# Nanobody design against the probable Fe(2+)-trafficking protein

The target is the probable Fe(2+)-trafficking protein from Pseudomonadota.

Target sequence: MSRTIFCTFLQREADGQDFQLYPGELGKRIYNEISKEAWAQWQHKQTMLINEKKLSMMNPEHRKLLEQEMVQFLFEGKDVHIEGYTPPEKQ

Starting nanobody, numbered sequentially rather than by an antibody scheme: QVQLVESGGGLVQSGDSLRLSCTASGRTSDILSTGWYRQAPGKRRELVADIYRGGRTNYADSVKGRFTISRDNTKDTVYLQMNSLKPEDTAVYYCNAVLAPNFEEYWGKGTQVTVSS

This is the structural model for those sequences.
Amino acid sequence: MSRTIFCTFLQREADGQDFQLYPGELGKRIYNEISKEAWAQWQHKQTMLINEKKLSMMNPEHRKLLEQEMVQFLFEGKDVHIEGYTPPEKQ
Amino acid sequence: QVQLVESGGGLVQSGDSLRLSCTASGRTSDILSTGWYRQAPGKRRELVADIYRGGRTNYADSVKGRFTISRDNTKDTVYLQMNSLKPEDTAVYYCNAVLAPNFEEYWGKGTQVTVSS
Repeated sequence: MSRTIFCTFLQREADGQDFQLYPGELGKRIYNEISKEAWAQWQHKQTMLINEKKLSMMNPEHRKLLEQEMVQFLFEGKDVHIEGYTPPEKQ
Repeated sequence: QVQLVESGGGLVQSGDSLRLSCTASGRTSDILSTGWYRQAPGKRRELVADIYRGGRTNYADSVKGRFTISRDNTKDTVYLQMNSLKPEDTAVYYCNAVLAPNFEEYWGKGTQVTVSS
């Protein structure tokens, strides 16, 4: 069963997540505001960050950094450079 | 869910080599990194080595130059080649996997490595 949401990242209606994939209050926000399409763009950006900053998934501080980067990317428009993507305005 | 099964542990002499294997099943496509931890009696569990999905590796200082982590994606298996083993390497070795999207961790049951002098 699909859900249509207004995606904060895309600034338009798009298909929402099927379930709350990320835990906690942040996960509820992602579930309500971030489309499947936007989530896929974050996954690509996450891979780039891990490679560029040589992050270790075994390091809790690196995982915390990635969560901070996720929030900034999805909700605050930071460093969005994906082909064909128009970032939402910051503020 | 992910299941991790370790193998390859045993009793060896100082200076010997062993290769540990960790085979994953289940949601293996979500694995971001796989690593090896070890825990000796009375000590905290410590990270030994890890390998990121993209191939980059990290090692604890105590094993650099002696241990090598590698991956065979066709078998969903990660290896730890342990050379020049020392009695200090004696521990239970645990496989660990960190999965997307929230870095959920899964652990194997561990395999004993004992290095006699």

All structures and outcomes here are computed predictions of the interface, with no experiment behind them.

## 1. p.Ser33Asn/p.Tyr52Lys

The starting nanobody is the first template, meaning the best design so far. Its Ser33 (CDR1) rests on target Met57, and its Tyr52 (CDR2) on target Ile50. The candidate ranks far worse. No reliable complex is modelled; a charge beside the nonpolar isoleucine may be unfavorable, but either substitution could be responsible.

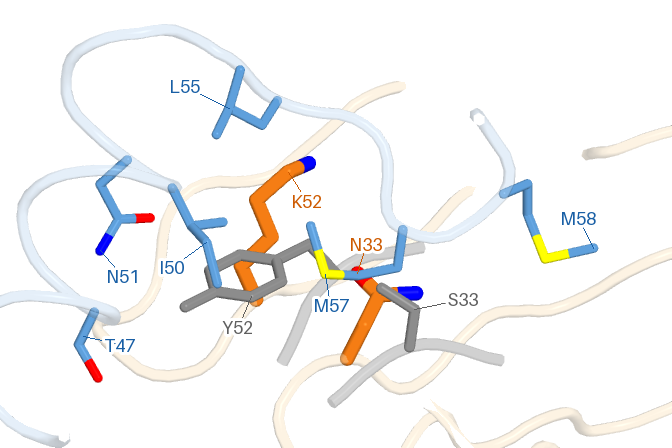
Binder p.Ser33Asn/p.Tyr52Lys, with old side chains gray, new ones orange, and target residues, including Ile50 and Met57, blue. Dashes in these pictures mark polar contacts in a single prediction; the discussion ignores those that don't recur across predictions.

## 2. p.Pro101Ser

Binder Pro101, in CDR3, lies against target Trp39. Serine is predicted to be strongly deleterious. The nanobody can no longer be placed with confidence, perhaps because proline both stiffens this loop and offers a nonpolar ring to the tryptophan.

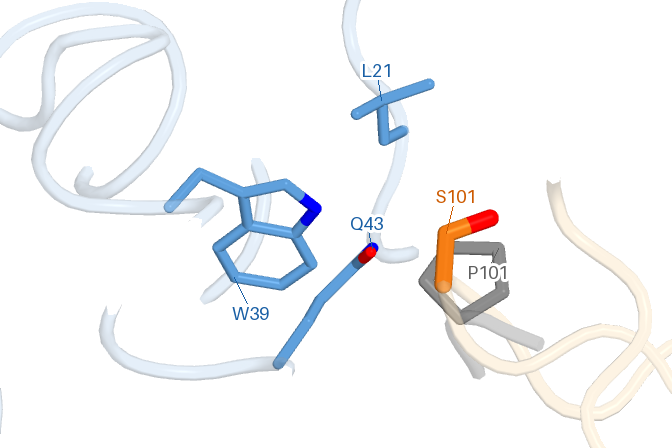
Binder p.Pro101Ser with target Leu21, Trp39 and Gln43.

## 3. p.Tyr52Gln

Binder Tyr52, which touches target Ile50, now changes alone. The candidate ranks better and becomes the template. Glutamine keeps that contact, packs against target Ser56, and hydrogen-bonds to it and to the target's Met57 backbone. Binder Ser33 also bonds to that backbone, while binder Leu32 and Arg53 reach target Gln46 and Thr47, respectively. A flexible amide probably suits the polar groups of this target loop better than a bulky ring.

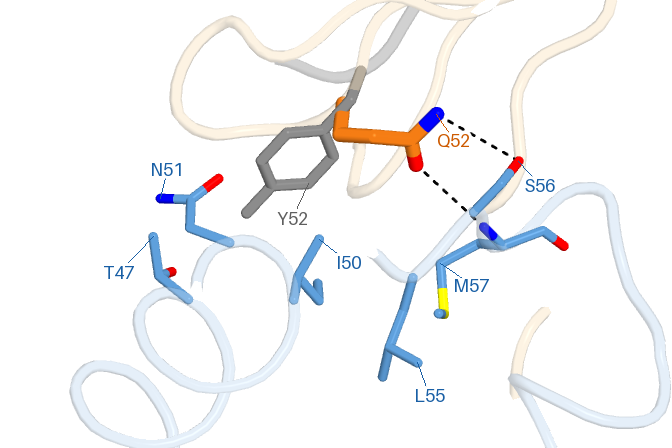
Binder p.Tyr52Gln with target Ile50, Ser56 and Met57.

## 4. p.Arg53Tyr

In CDR2, binder Arg53 leans on Thr47 in a target helix. Tyrosine is inferior by the score. It touches the same threonine, but binder Ser33 loses its hydrogen bond and binder Gln52 leaves target Ile50, suggesting that the ring displaces its neighbors.

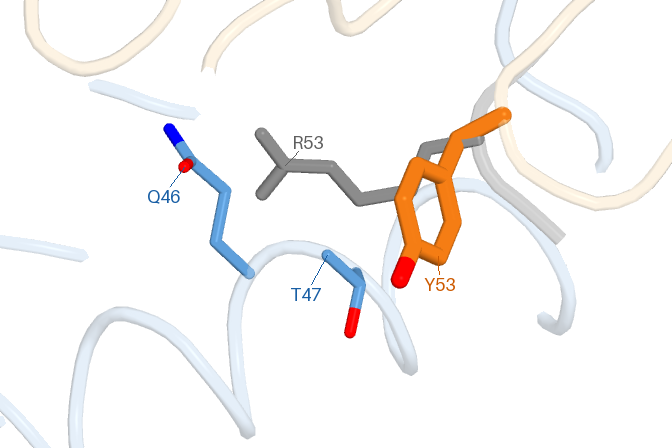
Binder p.Arg53Tyr with target Gln46 and Thr47.

## 5. p.Ala100Val

Binder Ala100, in CDR3, only grazes target Gln46. Valine is predicted to destabilize the complex. It adds no real contact itself, and although some packing appears elsewhere, binder Ser33 and Gln52 lose hydrogen bonds to target Met57 and Ser56. The branched side chain may shift how the loops sit.

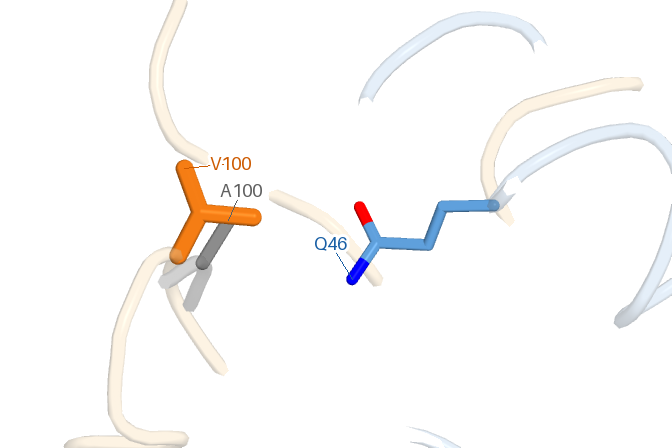
Binder p.Ala100Val with target Gln46.

## 6. p.Leu32Gln/p.Ser33Asp/p.Gln52Asn

Binder Leu32 (CDR1) touches target Gln46 and Met57, while binder Ser33 and Gln52 both hydrogen-bond to that methionine's backbone. The combination ranks worse. Both new CDR1 residues stay against the target and CDR3 gains hydrogen bonds, but binder Asn52 has no lasting contact. Its shorter reach is a plausible cause, though not an isolated one.

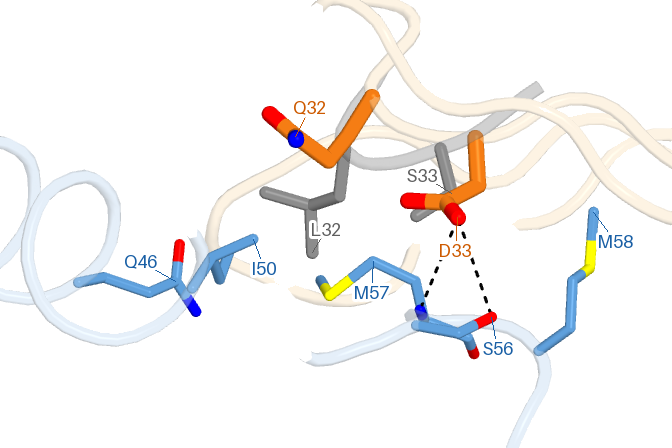
Binder p.Leu32Gln/p.Ser33Asp with target Ile50, Met57 and Met58.

## 7. p.Ser33Ala

Binder Ser33 contacts target Met57 and hydrogen-bonds to its backbone. Alanine is predicted to be beneficial and is carried forward. The bond disappears, as does some packing elsewhere, but the methyl group meets both target Met57 and Met58. A small nonpolar side chain seems to suit these methionines better than a hydroxyl, which is costly to bury.

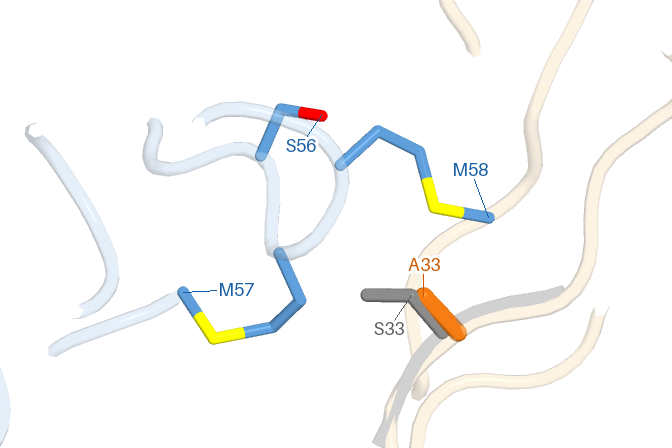
Binder p.Ser33Ala with target Ser56, Met57 and Met58.

## 8. p.Gly54Asp

Binder Gly54, in CDR2, is scarcely in contact with target Asn51. Aspartate ranks worse. Its contact is equally faint, and binder Gln52 loses its hydrogen bond to target Ser56, possibly because the loop settles differently without glycine.

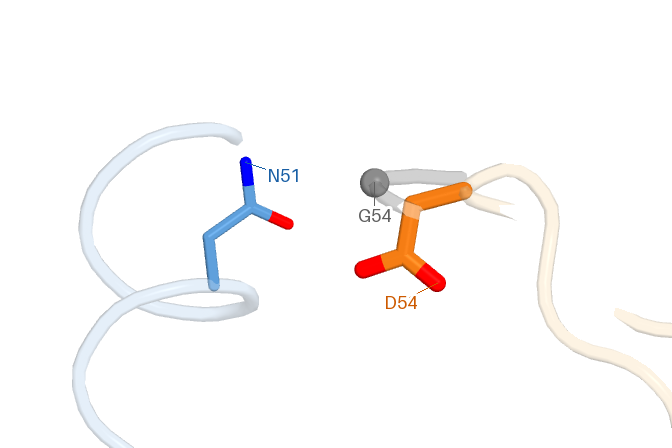
Binder p.Gly54Asp with target Asn51.

## 9. p.Phe103Leu

In CDR3, binder Phe103 sits among target Met57, Arg63 and Leu66. Leucine is far inferior by the score. It keeps the two helical partners but misses the methionine, so in this template the larger ring may be needed to bridge the target's helix and loop.

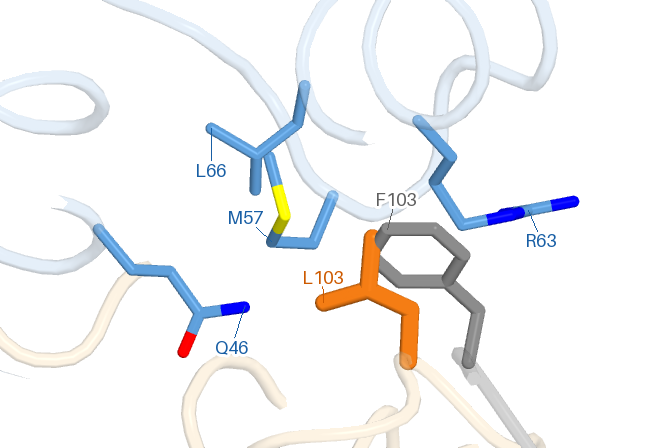
Binder p.Phe103Leu with target Met57, Arg63 and Leu66.

## 10. p.Pro101Ser

In the current template, binder Pro101 touches target Tyr22 as well as Trp39. Serine is predicted to be deleterious. It merely brushes these rings, binder Asn102 loses target Tyr22 and Pro23, and binder Phe103 loses target Met57. Looser CDR3 packing apparently outweighs new contacts in CDR1 and CDR2.

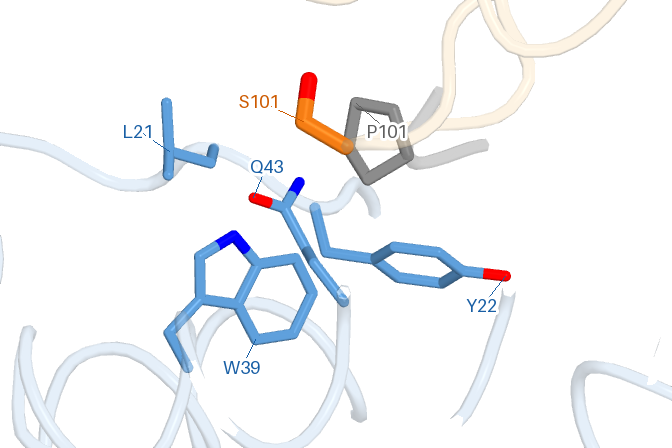
Binder p.Pro101Ser with target Leu21, Tyr22, Trp39 and Gln43.

## 11. p.Gly54Asp/p.Pro101Ser/p.Glu104Arg

Binder Gly54 skims target Asn51, binder Pro101 rests on target Tyr22 and Trp39, and binder Glu104 (CDR3) has no consistent partner. Together the substitutions are predicted to stabilize the complex, and all three enter the template.

The new side chains make only marginal contacts, the arginine with target Pro23. However, the backbone of binder Ala100 now hydrogen-bonds to target Gln46, and binder Leu32 and Asn96 gain target Ile50 and Met58, while some other contacts lapse. Since the other two substitutions each rank worse alone, the arginine probably makes the difference, perhaps by repositioning CDR3, though it may depend on them.

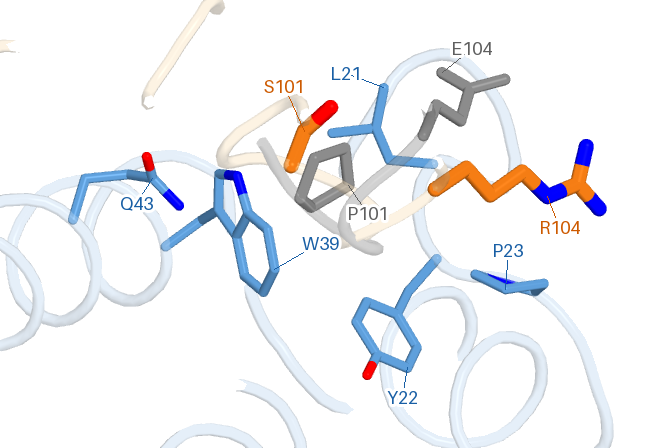
Binder p.Pro101Ser/p.Glu104Arg with target Tyr22, Pro23 and Trp39.

## 12. p.Asn102Thr/p.Phe103Leu

Binder Asn102 hovers at the edge of target Leu21, Tyr22 and Pro23, and binder Phe103 now contacts target Tyr22, Gln46, Leu66 and Glu67. The pair is superior by the score and is kept.

Threonine settles against target Pro23, and leucine retains all the ring's partners except the glutamine. Binder Ala33 and Val98 gain target Met57 and Arg63. Leucine may be acceptable here because, unlike in candidate 9, the ring it replaces no longer bridges to the methionine. Neither substitution can be credited alone.

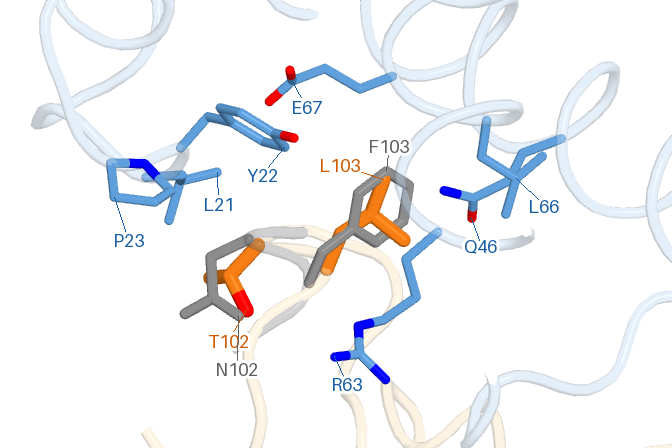
Binder p.Asn102Thr/p.Phe103Leu with target Tyr22, Pro23, Leu66 and Glu67.

## 13. p.Leu32Val/p.Asp50Gly/p.Val98Gly

Binder Leu32 touches target Ile50 and Met57, binder Asp50 (CDR2) touches target Met58, and binder Val98 (CDR3) touches target Met57 and Arg63. This candidate ranks far worse. No dependable binding arrangement emerges, probably because shrinking all three side chains strips away the surface that cradles the methionines.

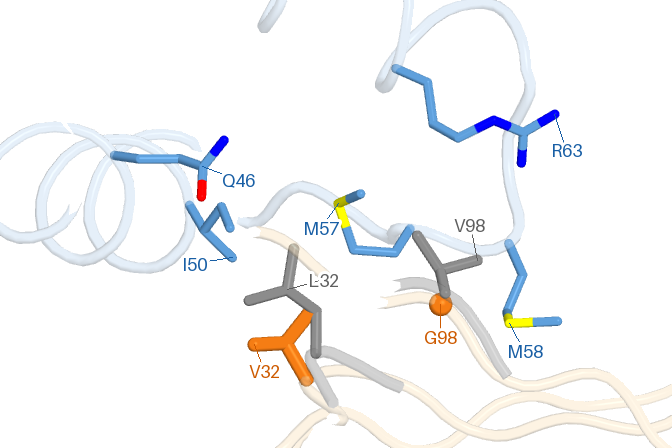
Binder p.Leu32Val/p.Val98Gly with target Ile50, Met57, Met58 and Arg63.

## 14. p.Gln52Phe/p.Asp54Gly/p.Asn96Gln

Binder Gln52 contacts target Ser56 and bonds to the target's Met57 backbone. Binder Asp54 grazes target Asn51, and binder Asn96 (CDR3) meets target Met58. The set is predicted to destabilize the complex greatly. Phenylalanine lies instead on target Thr47, Ile50 and Asn51, glycine has no steady partner, and the new glutamine keeps its methionine. Losing the backbone bond at position 52 may matter most, despite new hydrogen bonds elsewhere, but the effects cannot be separated.

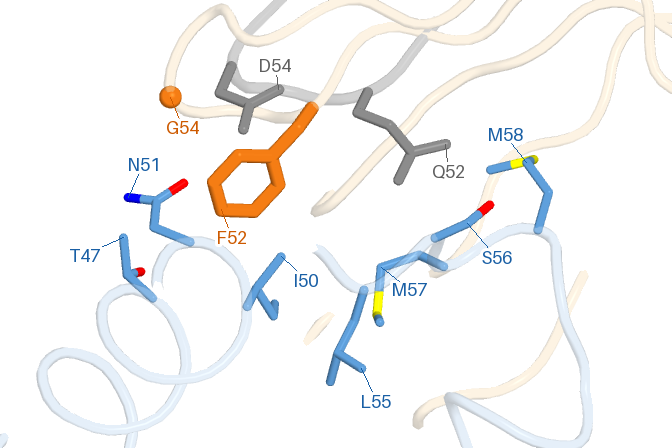
Binder p.Gln52Phe/p.Asp54Gly with target Thr47, Ile50, Asn51 and Ser56.

## 15. p.Asp54Asn

Binder Asp54 hardly reaches target Asn51. Its uncharged counterpart is predicted to be neutral, and the template keeps aspartate. Asparagine hydrogen-bonds to target Asn51, while binder Gln52 trades packing on target Ser56 for a bond to the target's Leu55 backbone. Such peripheral bonds may do little more than replace bonds to water.

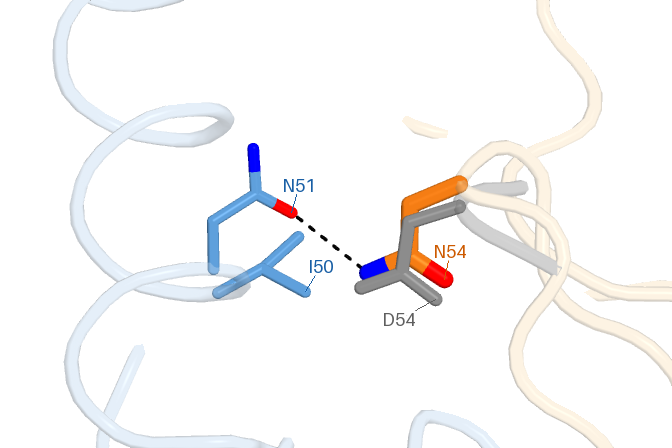
Binder p.Asp54Asn with target Ile50 and Asn51.

## 16. p.Asp30Leu/p.Leu32Tyr

In CDR1, binder Asp30 brushes target Gln43, and binder Leu32 lies on target Ile50 and Met57. The pair is predicted to be strongly deleterious. The new leucine finds no stable partner, while tyrosine keeps both contacts. Binder Leu47 (framework), Val98 and Leu103 lose target Met58, Arg63 and Tyr22, respectively, so the larger ring may wedge the surfaces apart, although it is not tested alone.

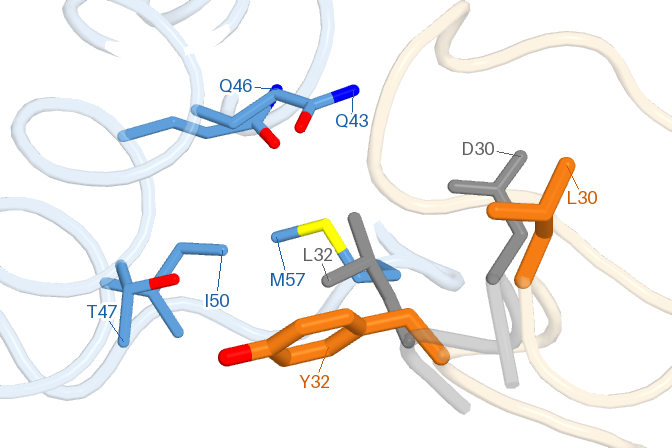
Binder p.Asp30Leu/p.Leu32Tyr with target Gln43, Ile50 and Met57.

## 17. p.Asp54Leu

Binder Asp54 has only its faint contact with target Asn51. Leucine ranks worse. It packs against target Thr47 and Asn51, and other contacts form, but binder Arg56 (CDR2) loses a hydrogen bond to the backbone of target Lys54. Covering polar residues with a nonpolar side chain may not repay that loss.

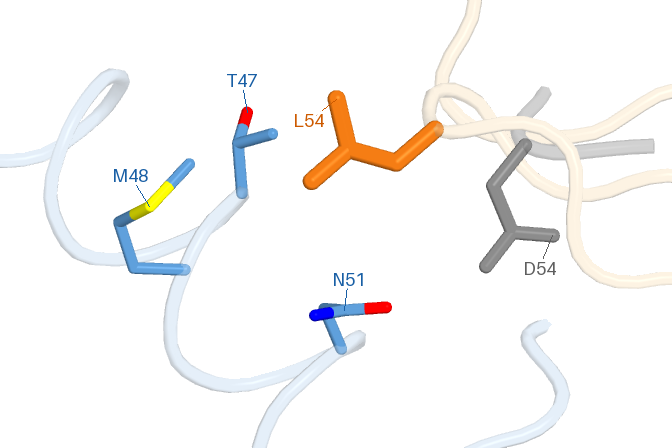
Binder p.Asp54Leu with target Thr47, Met48 and Asn51.

## 18. p.Thr102Trp

Binder Thr102 rests against target Pro23. By the score, tryptophan is far inferior. It touches the same proline, and the contacts do not explain the drop.

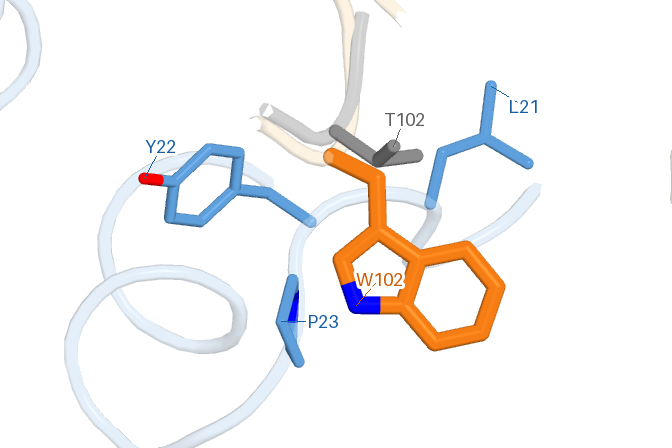
Binder p.Thr102Trp with target Leu21, Tyr22 and Pro23.

## 19. p.Asp50Thr/p.Thr102Leu

Binder Asp50 and Thr102 contact target Met58 and Pro23, respectively. Replacing both ranks far worse. The new threonine stays on the methionine, but binder Leu47 loses it, and the new leucine only skims the proline's loop. Weaker packing at either site could be responsible.

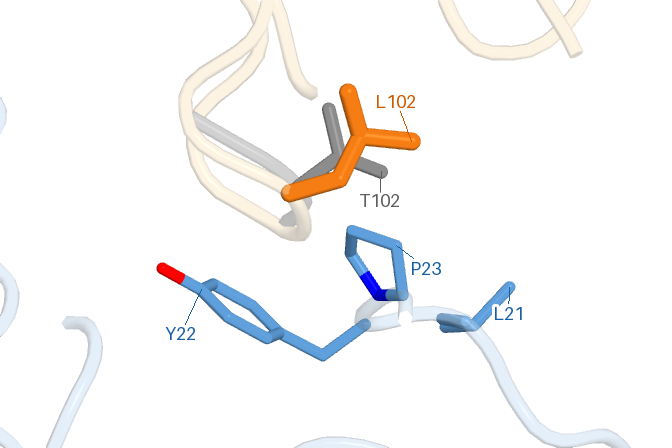
Binder p.Thr102Leu with target Leu21, Tyr22 and Pro23.

## Final design and what the predictions favor

The best design is candidate 12, which carries p.Ser33Ala/p.Tyr52Gln/p.Gly54Asp/p.Pro101Ser/p.Asn102Thr/p.Phe103Leu/p.Glu104Arg. It ranks far better than the start, and its interface is predicted with confidence.

Final sequence: QVQLVESGGGLVQSGDSLRLSCTASGRTSDILATGWYRQAPGKRRELVADIQRDGRTNYADSVKGRFTISRDNTKDTVYLQMNSLKPEDTAVYYCNAVLASTLREYWGKGTQVTVSS

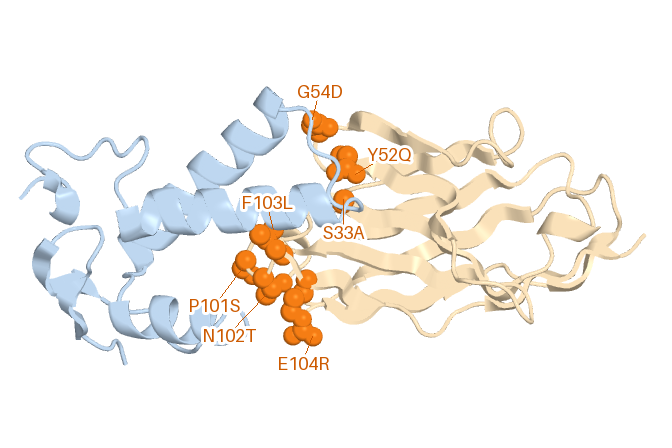
The final complex, with the target pale blue, the binder pale orange, and side chains that differ from the start as orange spheres.

The predictions favor a close fit around target Met57 and Met58. Binder Leu32, Ala33 and Val98 give the first a compact nonpolar surface, while binder Leu47, Asp50 and Asn96 surround the second. The backbone of this target loop suits polar side chains long enough to hydrogen-bond to it, namely binder Gln52 and Arg56.

In CDR3, the favored arrangement puts the binder's small Thr102 and its Arg104 on target Pro23, and its hydrophobic Leu103 against target Tyr22, Leu66 and Glu67. The backbone of binder Ala100 bonds to target Gln46, and binder Glu105 forms a salt bridge with target Arg63.

The predictions disfavor aromatic replacements at binder positions 53 and 102, and probably 32 and 52, as well as valine at 100, leucine at 54, and trimming several side chains around the methionines at once. Binder Asp54, Ser101 and Leu103 each rank worse when introduced alone and are favored only in the combinations above, so they should not be transferred singly.